# A minibinder on the sheet of a Kordiimonas NTF2 family protein

The surface covered by this 68-residue minibinder is mostly β-sheet, with a largely nonpolar centre and polar and charged groups around its rim. It belongs to a nuclear transport factor 2 (NTF2) family protein from Kordiimonas.

Target sequence: MSYLKLLALLPFLYLSSAISATDECSKDCQLSKIQAYFAHLDKVSMQGSTVADIDALLGDMHEDVEYIHAEYDANFDRATWRKAFIRNLEAGAYQDGPENITQIIHTIHGNRFVAVEYLGAYKDENGKNILTEPRLAMFGFKDGKIINITEYWIAK

Starting binder: MSDDEEDAAVASEFDPELLELLSGLVEQDDPDAIRKIARVIADHIDDPRQAHRLLTYALRQYRRRRRR

Predicted starting complex, target first:
């Protein structure tokens, strides 16, 4: 057996020893992922968005990600969510979308999820600053990536 | 599954003391009730999917009590 084959076996042993603590996504990491999610979603939802913006939104998520909009009884996986975004893009649903900036106003950290209270901020046609009603989302994490998103519309 | 079927499943699967605590928060006339509900869930539930189920349940009860 060559040195190369023996050396390949040794890395497996060391890798096993190192795995126990190397894939943590701390509270700051989780918040950063959620901030990136909202930034990408804002970009997808505004005028001039493209399929590349949709893929940027979805690309940082866990491959098994599930999105649930509780109010609309919507349930998507990565593939069906991508199709829904592309269908809306091609139908022109985002062509009048304003430049929105999602603002996180409160975070509640669990061990493997974060509940987030947030609102949208944009300017109306007269230049007036508009804030949306607050909304709630919950983000579940696995392997340092968002794997569950549930959005709630709290306004009656 | 219907909302009633899911609510029954939640009622049978989660700790009754936790459900009673959430019920109390749902009933309060407190502008911070939703934040408190989310905090209680975060303190008691580790699994994101179960937390989603319980939060959905609690917010559904919250909205039903505010529809008057």
């Amino acid at each position: 057996m060559s040195y190369l084959k023996l050396l390949a076996l040794l890395p497996f042993l060391y890798l096993s020893s190192a795995i126990s603590a190397t894939d943590e996504c701390s509270k700051d990491c989780q918040l950063s992922k959620i901030q990136a999610y909202f930034a990408h979603l804002d970009k997808v939802s505004m005028q001039g968005s493209t399929v590349a913006d949709i893929d940027a939104l979805l690309g940082d998520m866990h491959e098994d990600v599930e999105y649930i909009h509780a109010e609309y009884d919507a349930n998507f996986d990565r593939a069906t969510w991508r199709k829904a975004f592309i269908r809306n893009l091609e139908a022109g649903a985002y062509q009048d979308g304003p430049e929105n900036i999602t603002q996180i106003i409160h975070t509640i950290h669990g061990n493997r999820f974060v509940a987030v209270e947030y609102l949208g901020a944009y300017k109306d046609e007269n230049g007036k600053n508009i804030l949306t009603e607050p909304r709630l989302a919950m983000f579940g994490f696995k392997d340092g990536k968002i794997i569950n998103i549930t959005e709630y519309w709290i306004a009656k | 599954m219907s909302d009633d079927e899911e609510d029954a499943a939640v009622a049978s699967e989660f700790d009754p003391e936790l459900l009673e605590l959430l019920s109390g928060l749902v009933e309060q006339d407190d502008p911070d009730a939703i934040r408190k509900i989310a905090r209680v869930i975060a303190d008691h539930i580790d699994d994101p999917r179960q937390a989603h189920r319980l939060l959905t349940y609690a917010l559904r009860q919250y909205r039903r009590r505010r529809r008057r």

All structures here are models, and computation rather than experiment decides whether a change strengthens, weakens or maintains binding.

Binder helix 3 initially lies across target H106, I108 and F113, and helix 4 across target L136, M138, T150 and Y152. The loop between them meets target N111, R112 and G140. Each round applies one or more substitutions to the binder and compares the result with the baseline, the best design so far.

## The two contact helices

In round 1, R39F/R63K comes out far behind in the prediction. Baseline R39, on helix 3, rests against target I108, while R63, on helix 4, forms a salt bridge with target E71. Phenylalanine replaces a flexible, charged chain with a rigid ring, and lysine keeps the charge with a shorter reach. The variant cannot be placed confidently on the target, so neither change can be singled out.

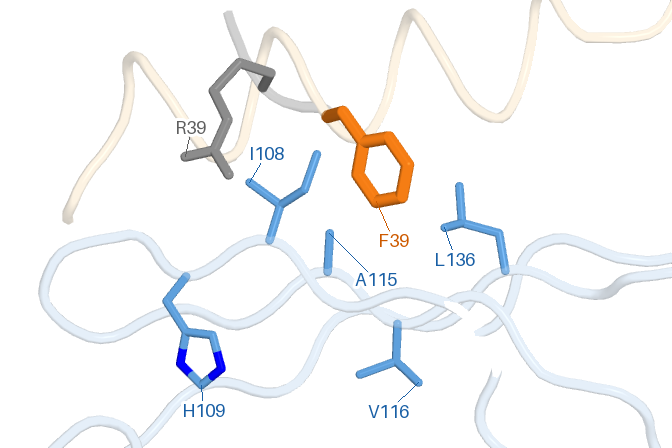
R39F with target I108, H109, A115 and L136; in the close-ups the old side chain is gray, the new one orange and target residues blue. Here and below, any dashes link polar atoms that lie close in one sampled model; a bond that most other predictions lack is treated as absent in the text.

Round 2 tests R39L/I41L/L55I, which is predicted to bind much more weakly. In the baseline, binder R39 touches target I108, I41 only grazes target F113, and L55 sits against target L136, M138 and Y152. Isoleucine branches closer to the backbone than leucine and may fit that patch differently, but there is no reliable pose in which to check.

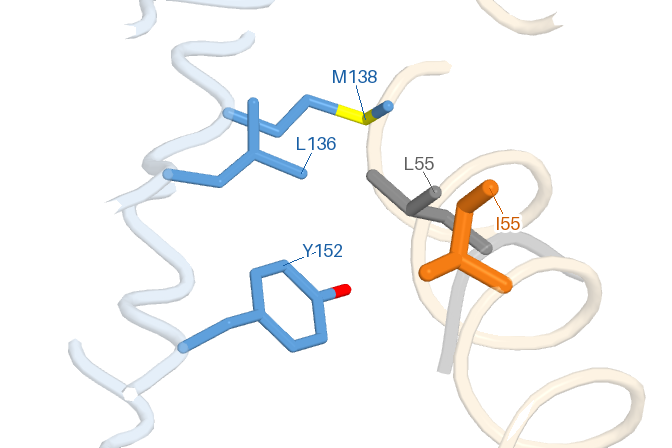
L55I near target L136, M138 and Y152, with the variant laid onto the earlier design's pose.

R63E, in round 3, is inferior by the score. The salt bridge from binder R63 to target E71 disappears, and the glutamate merely brushes target W153. Binder R35 gains a hydrogen bond to target H106, while P48 loses contact with target F113. Exchanging an opposite charge for a like one near target E71 probably accounts for the decline.

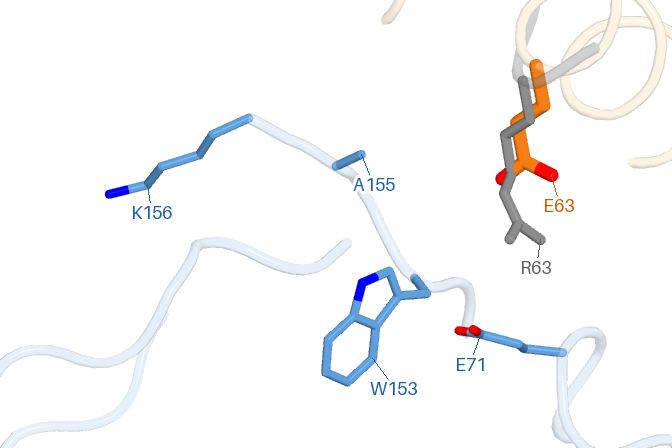
R63E with target E71, W153, A155 and K156.

Round 4 combines R39Y/A42V/A51V and falls far behind in the prediction. Baseline R39 lies on target I108, A42 on target F113, and A51 on target F113 and M138. Alanines that already touch the sheet may have little room for valine's extra methyl groups. The placement is uncertain, however, and the tyrosine could also be responsible.

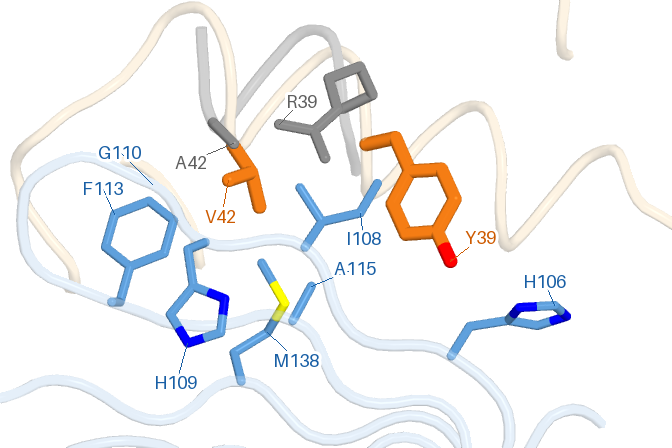
A42V and R39Y with target I108, H109, F113 and M138.

## Helix 3 at the edge of the site

In round 5, I34E is predicted to bind more tightly and becomes the baseline. Binder I34 packs against target I154, whereas the glutamate has no persistent target contact. The gains lie elsewhere: binder R35 hydrogen-bonds to target H106 and leans on I108, and binder D46 settles against target N111. Releasing the edge contact may let helix 3 seat better, although the contacts do not establish this.

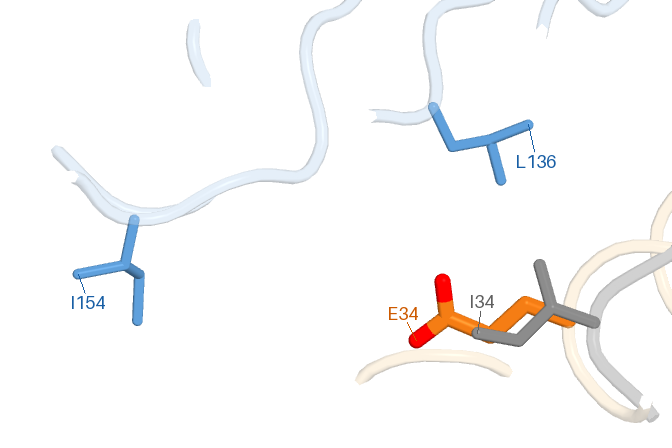
I34E with target L136 and I154.

## Helix 4 and its neighbours along the sheet

H52Y, the substitution in round 6, is markedly inferior by the score. Binder H52, on helix 4, both packs against and hydrogen-bonds to target T150. Tyrosine keeps the backbone hydrogen bond to target Y152 but leaves T150 for target I68 and N148. Binder R39 also loses a hydrogen bond to the backbone of target H109, and D46 its packing on target N111. The larger ring seems to fit poorly and disturb distant contacts.

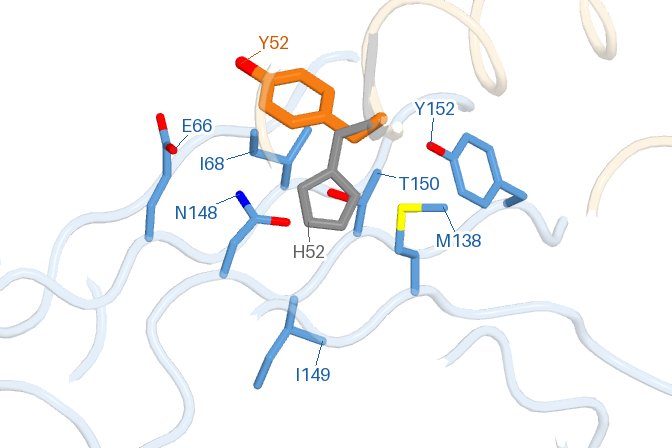
H52Y with target I68, N148, T150 and Y152.

Round 7 introduces R35Y/A51G/R63Q, and predicted binding is much weaker. The substitutions remove the charges that pair binder R35 with target E117 and binder R63 with target E71. Glycine also deletes the methyl group that A51 rests on target F113 and M138, and tends to destabilize helices. No convincing pose emerges, and any of these losses could contribute.

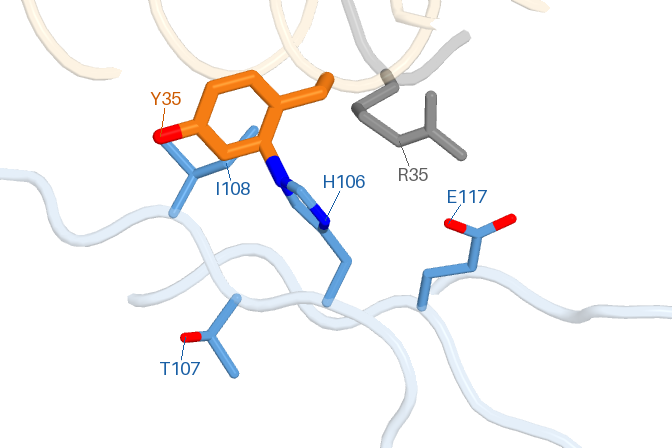
R35Y with target H106, T107, I108 and E117.

In round 8, T56Y/L59Y comes out far behind in the prediction. Baseline T56 makes only glancing contact with target A70 and Y152, and the new Y56 packs against both. Binder Y59 stays on target Y152, as the leucine does, but R63 loses its hydrogen bond to that residue's backbone. Two bulky rings may crowd this part of helix 4; added packing alone does not ensure a better prediction.

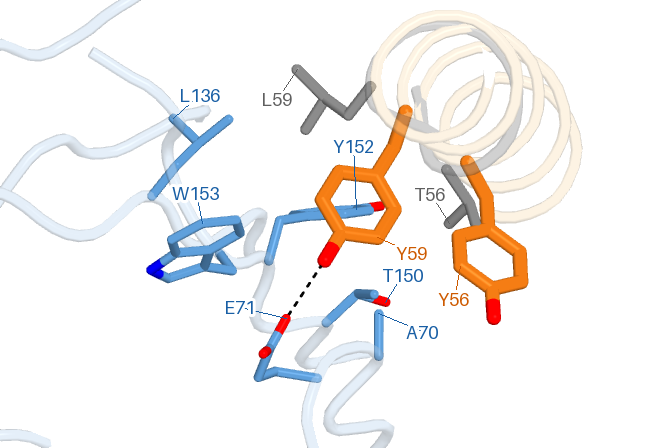
L59Y and T56Y with target A70, E71, Y152 and W153.

## The connecting loop and the central patch

Round 9 pairs P48Y/T56A, which is superior by the score and is carried forward. In the loop, binder Y48 keeps the proline's contacts with target F113 and G140, gives up R112 and reaches I147 and N148. Binder A56 only skims target Y152. Also lost are the hydrogen bond from binder D46 to target N111, the salt bridge from binder D47 to target R112, and the packing of binder H52 on target T150. Either the tyrosine's reach or the smaller residue at 56 could outweigh these losses.

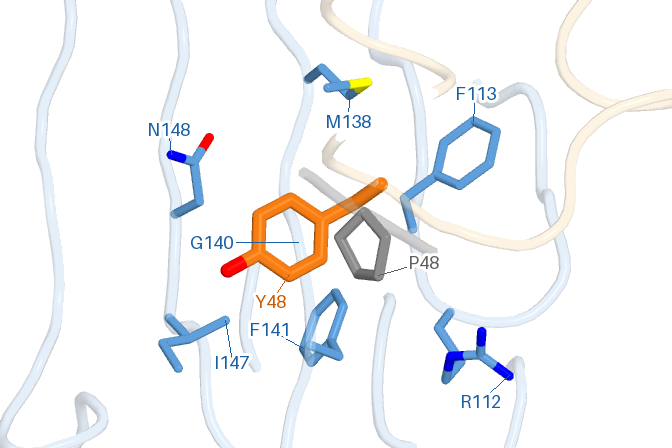
P48Y with target R112, F113, G140, I147 and N148.

I41K/A42Y/L55M, in round 10, is predicted to bind far more weakly. Baseline I41 sits at the margin of target F113, A42 directly against it, and L55 against target L136 and Y152. The variant brings a charge and a large ring to this nonpolar region and exchanges leucine for the more flexible methionine. With no dependable pose, crowding at 42 is only one possible cause.

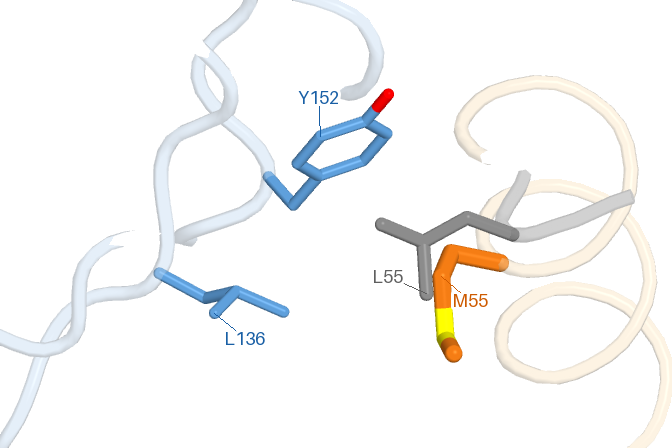
L55M near target L136 and Y152, with the variant laid onto the earlier design's pose.

Round 11 tries I41F/A42D, which is greatly inferior by the score. Binder I41 and A42 both lie by target F113, the alanine in closer contact. Burying an aspartate against an aromatic ring would carry a desolvation cost, and phenylalanine adds bulk next door. The model finds no secure placement to distinguish these explanations.

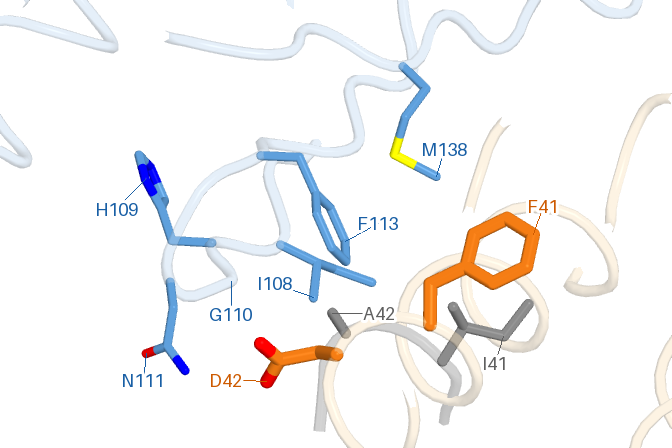
A42D and I41F with target I108, N111, F113 and M138.

In round 12, D46K/A51V lands far behind in the prediction. Baseline D46 rests on target N111, and A51 on target F113 and M138. Lysine puts a positive charge near target R112, while valine enlarges a residue already against the sheet. The pose is again uncertain, and because A51V accompanies other changes both here and in round 4, its own cost is unknown.

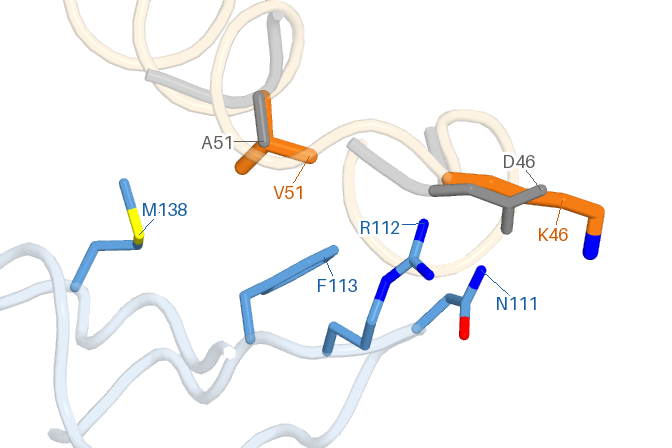
A51V and D46K with target N111, R112, F113 and M138.

## The helix ends and their surroundings

H52P, in round 13, is about level with the baseline by the score and is not adopted. Binder H52 now packs on target M138 and Y152 and hydrogen-bonds to the latter; proline packs on M138 and T150, with a backbone hydrogen bond to Y152. Binder A56 and R63 gain packing on target Y152 and I154, respectively. Binder D46 loses packing on target N111, as does Y48 on target F113 and N148. Proline is often tolerated near the start of a helix, and here its compact ring appears to suit the space.

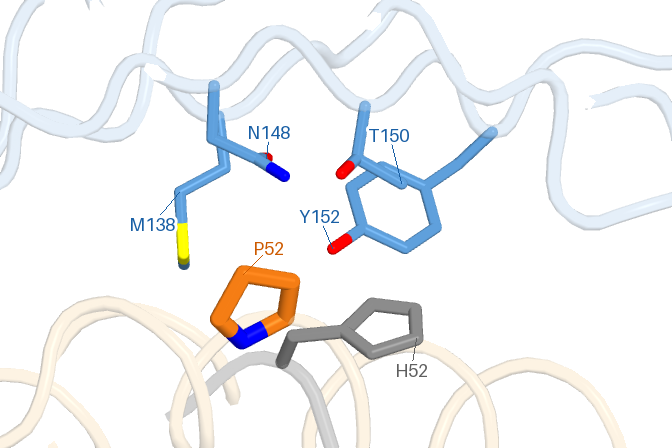
H52P with target M138, N148, T150 and Y152.

Round 14 makes A33V, which leaves predicted binding essentially unchanged. Neither residue at this helix 3 position holds a steady contact with the target, so the added bulk presumably has little to act on. The baseline keeps its alanine.

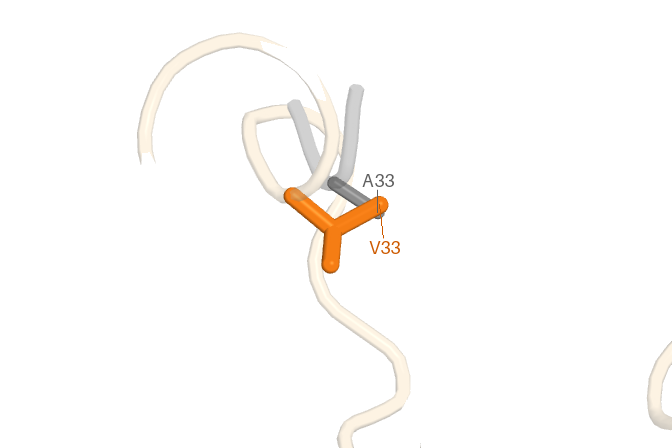
A33V, with no target residue close enough to be drawn.

In round 15, Y48P/H52P/Y62R comes out ahead in the prediction and becomes the baseline. The restored binder P48 packs on target R112 and G140 and makes a backbone hydrogen bond to target N148. Binder P52 meets target M138, T150 and Y152 as in round 13, and position 62 has no lasting target contact before or after. Binder D46 trades packing on target N111 for a hydrogen bond to it and a salt bridge with target R112, while A56 closes onto target Y152. Since H52P alone is neutral, the gain presumably requires at least one of the other substitutions.

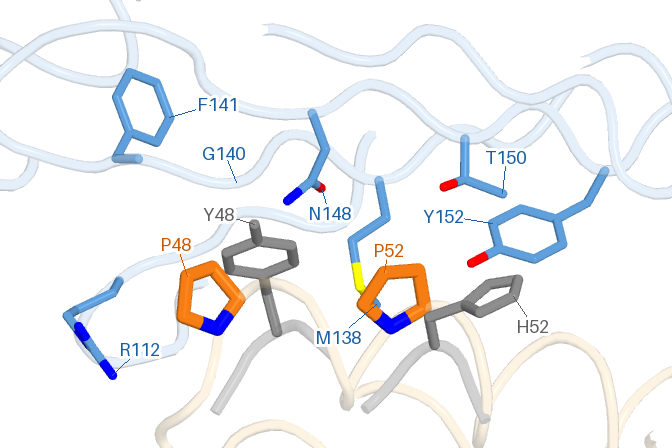
Y48P and H52P with target R112, M138, G140, N148, T150 and Y152.

## Charged contacts and adjacent packing

R35E, in round 16, is predicted to bind much more weakly. Binder R35 lies along target H106 and I108 and pairs with target E117. With glutamate, the binder takes a different pose, in which E35 forms a salt bridge with target K27. Loss of the arginine's packing and repulsion from target E117 plausibly disfavor the original placement.

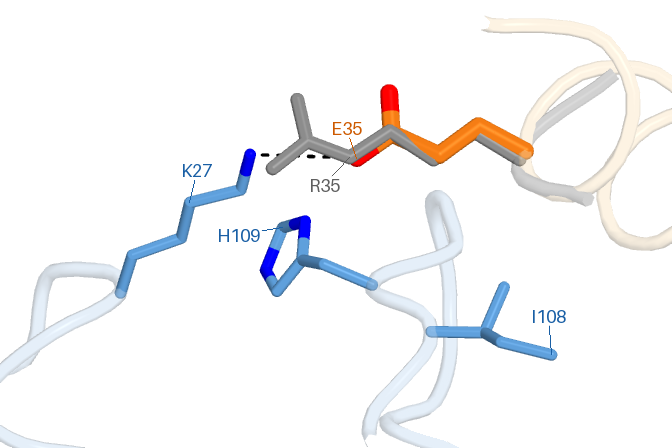
R35E with target K27, I108 and H109, with the old binder laid onto the new pose.

Round 17 tests D46A/L55A, which is far inferior by the score. Alanine at binder position 46 can form neither the side-chain hydrogen bond to target N111 nor the salt bridge with target R112. At 55 it removes most of the side chain that covers target M138 and Y152. No trustworthy pose remains, and the polar and nonpolar losses cannot be weighed separately.

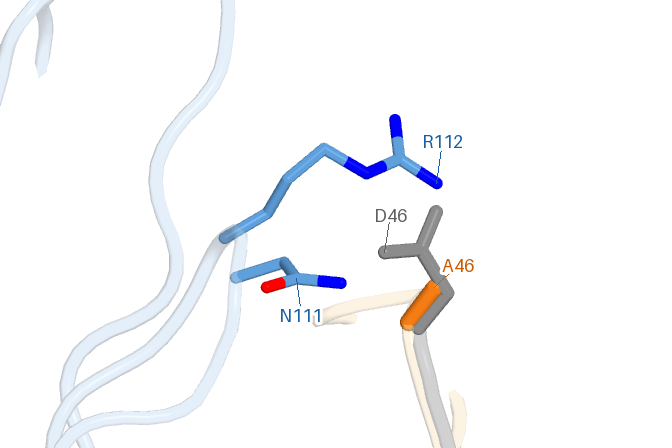
D46A near target N111 and R112, with the variant laid onto the earlier design's pose.

In round 18, I45V/P52V/L55P finishes far behind in the prediction. Baseline I45 just reaches target F113, P52 packs on target M138 and T150, and L55 on target M138 and Y152. Proline at 55, deeper into helix 4, could distort the backbone as well as remove leucine's packing. The variant has no well-defined placement, and the two valines may share responsibility.

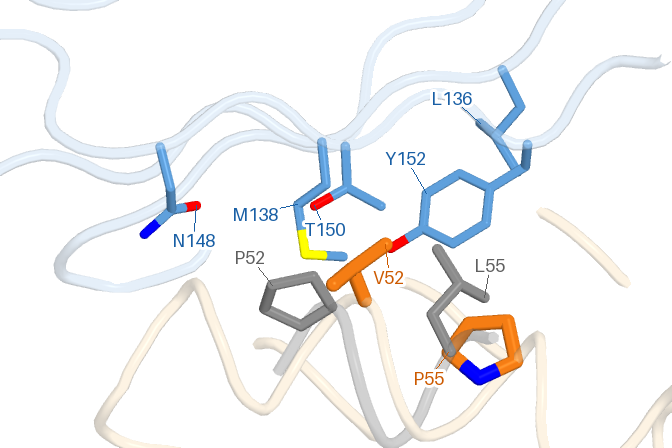
P52V and L55P near target L136, M138, T150 and Y152, with the variant laid onto the earlier design's pose.

## The resulting interface

The best design overall is that of round 15, which differs from the start by I34E/H52P/T56A/Y62R. It is predicted to bind far more tightly than the starting binder, and its interface is modelled with confidence.

Final binder: MSDDEEDAAVASEFDPELLELLSGLVEQDDPDAERKIARVIADHIDDPRQAPRLLAYALRQRRRRRRR

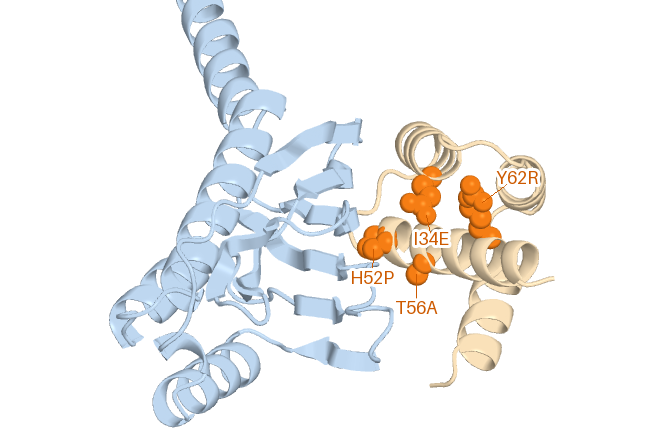
The whole final complex, with the target pale blue, the binder pale orange and side chains that differ from the start as orange spheres.

The predictions favor a compact nonpolar centre. Binder A38 and R39 cover target I108, A42 and A51 meet target F113, and L55 lies on target M138 and Y152, with A56 and L59 also against Y152. Variants that alter R39, A42, A51 or L55 all fare much worse, though always with other substitutions present. At binder position 52, histidine and proline are tolerated and tyrosine is not. Position 48 accommodates proline or tyrosine in the combinations tried, and position 34 does better with glutamate than with isoleucine.

Around the rim, the predictions favor complementary charges: binder R35 for target E117, R63 for target E71, and D46 for target R112 and the neighbouring N111. Single substitutions support the two arginines directly, especially R35. Binder R49 also pairs with target E66 but is never varied. The predictions argue against reversing these charges and, more tentatively, against adding bulk or charge over target F113, shrinking binder L55, or crowding target Y152 with aromatic rings.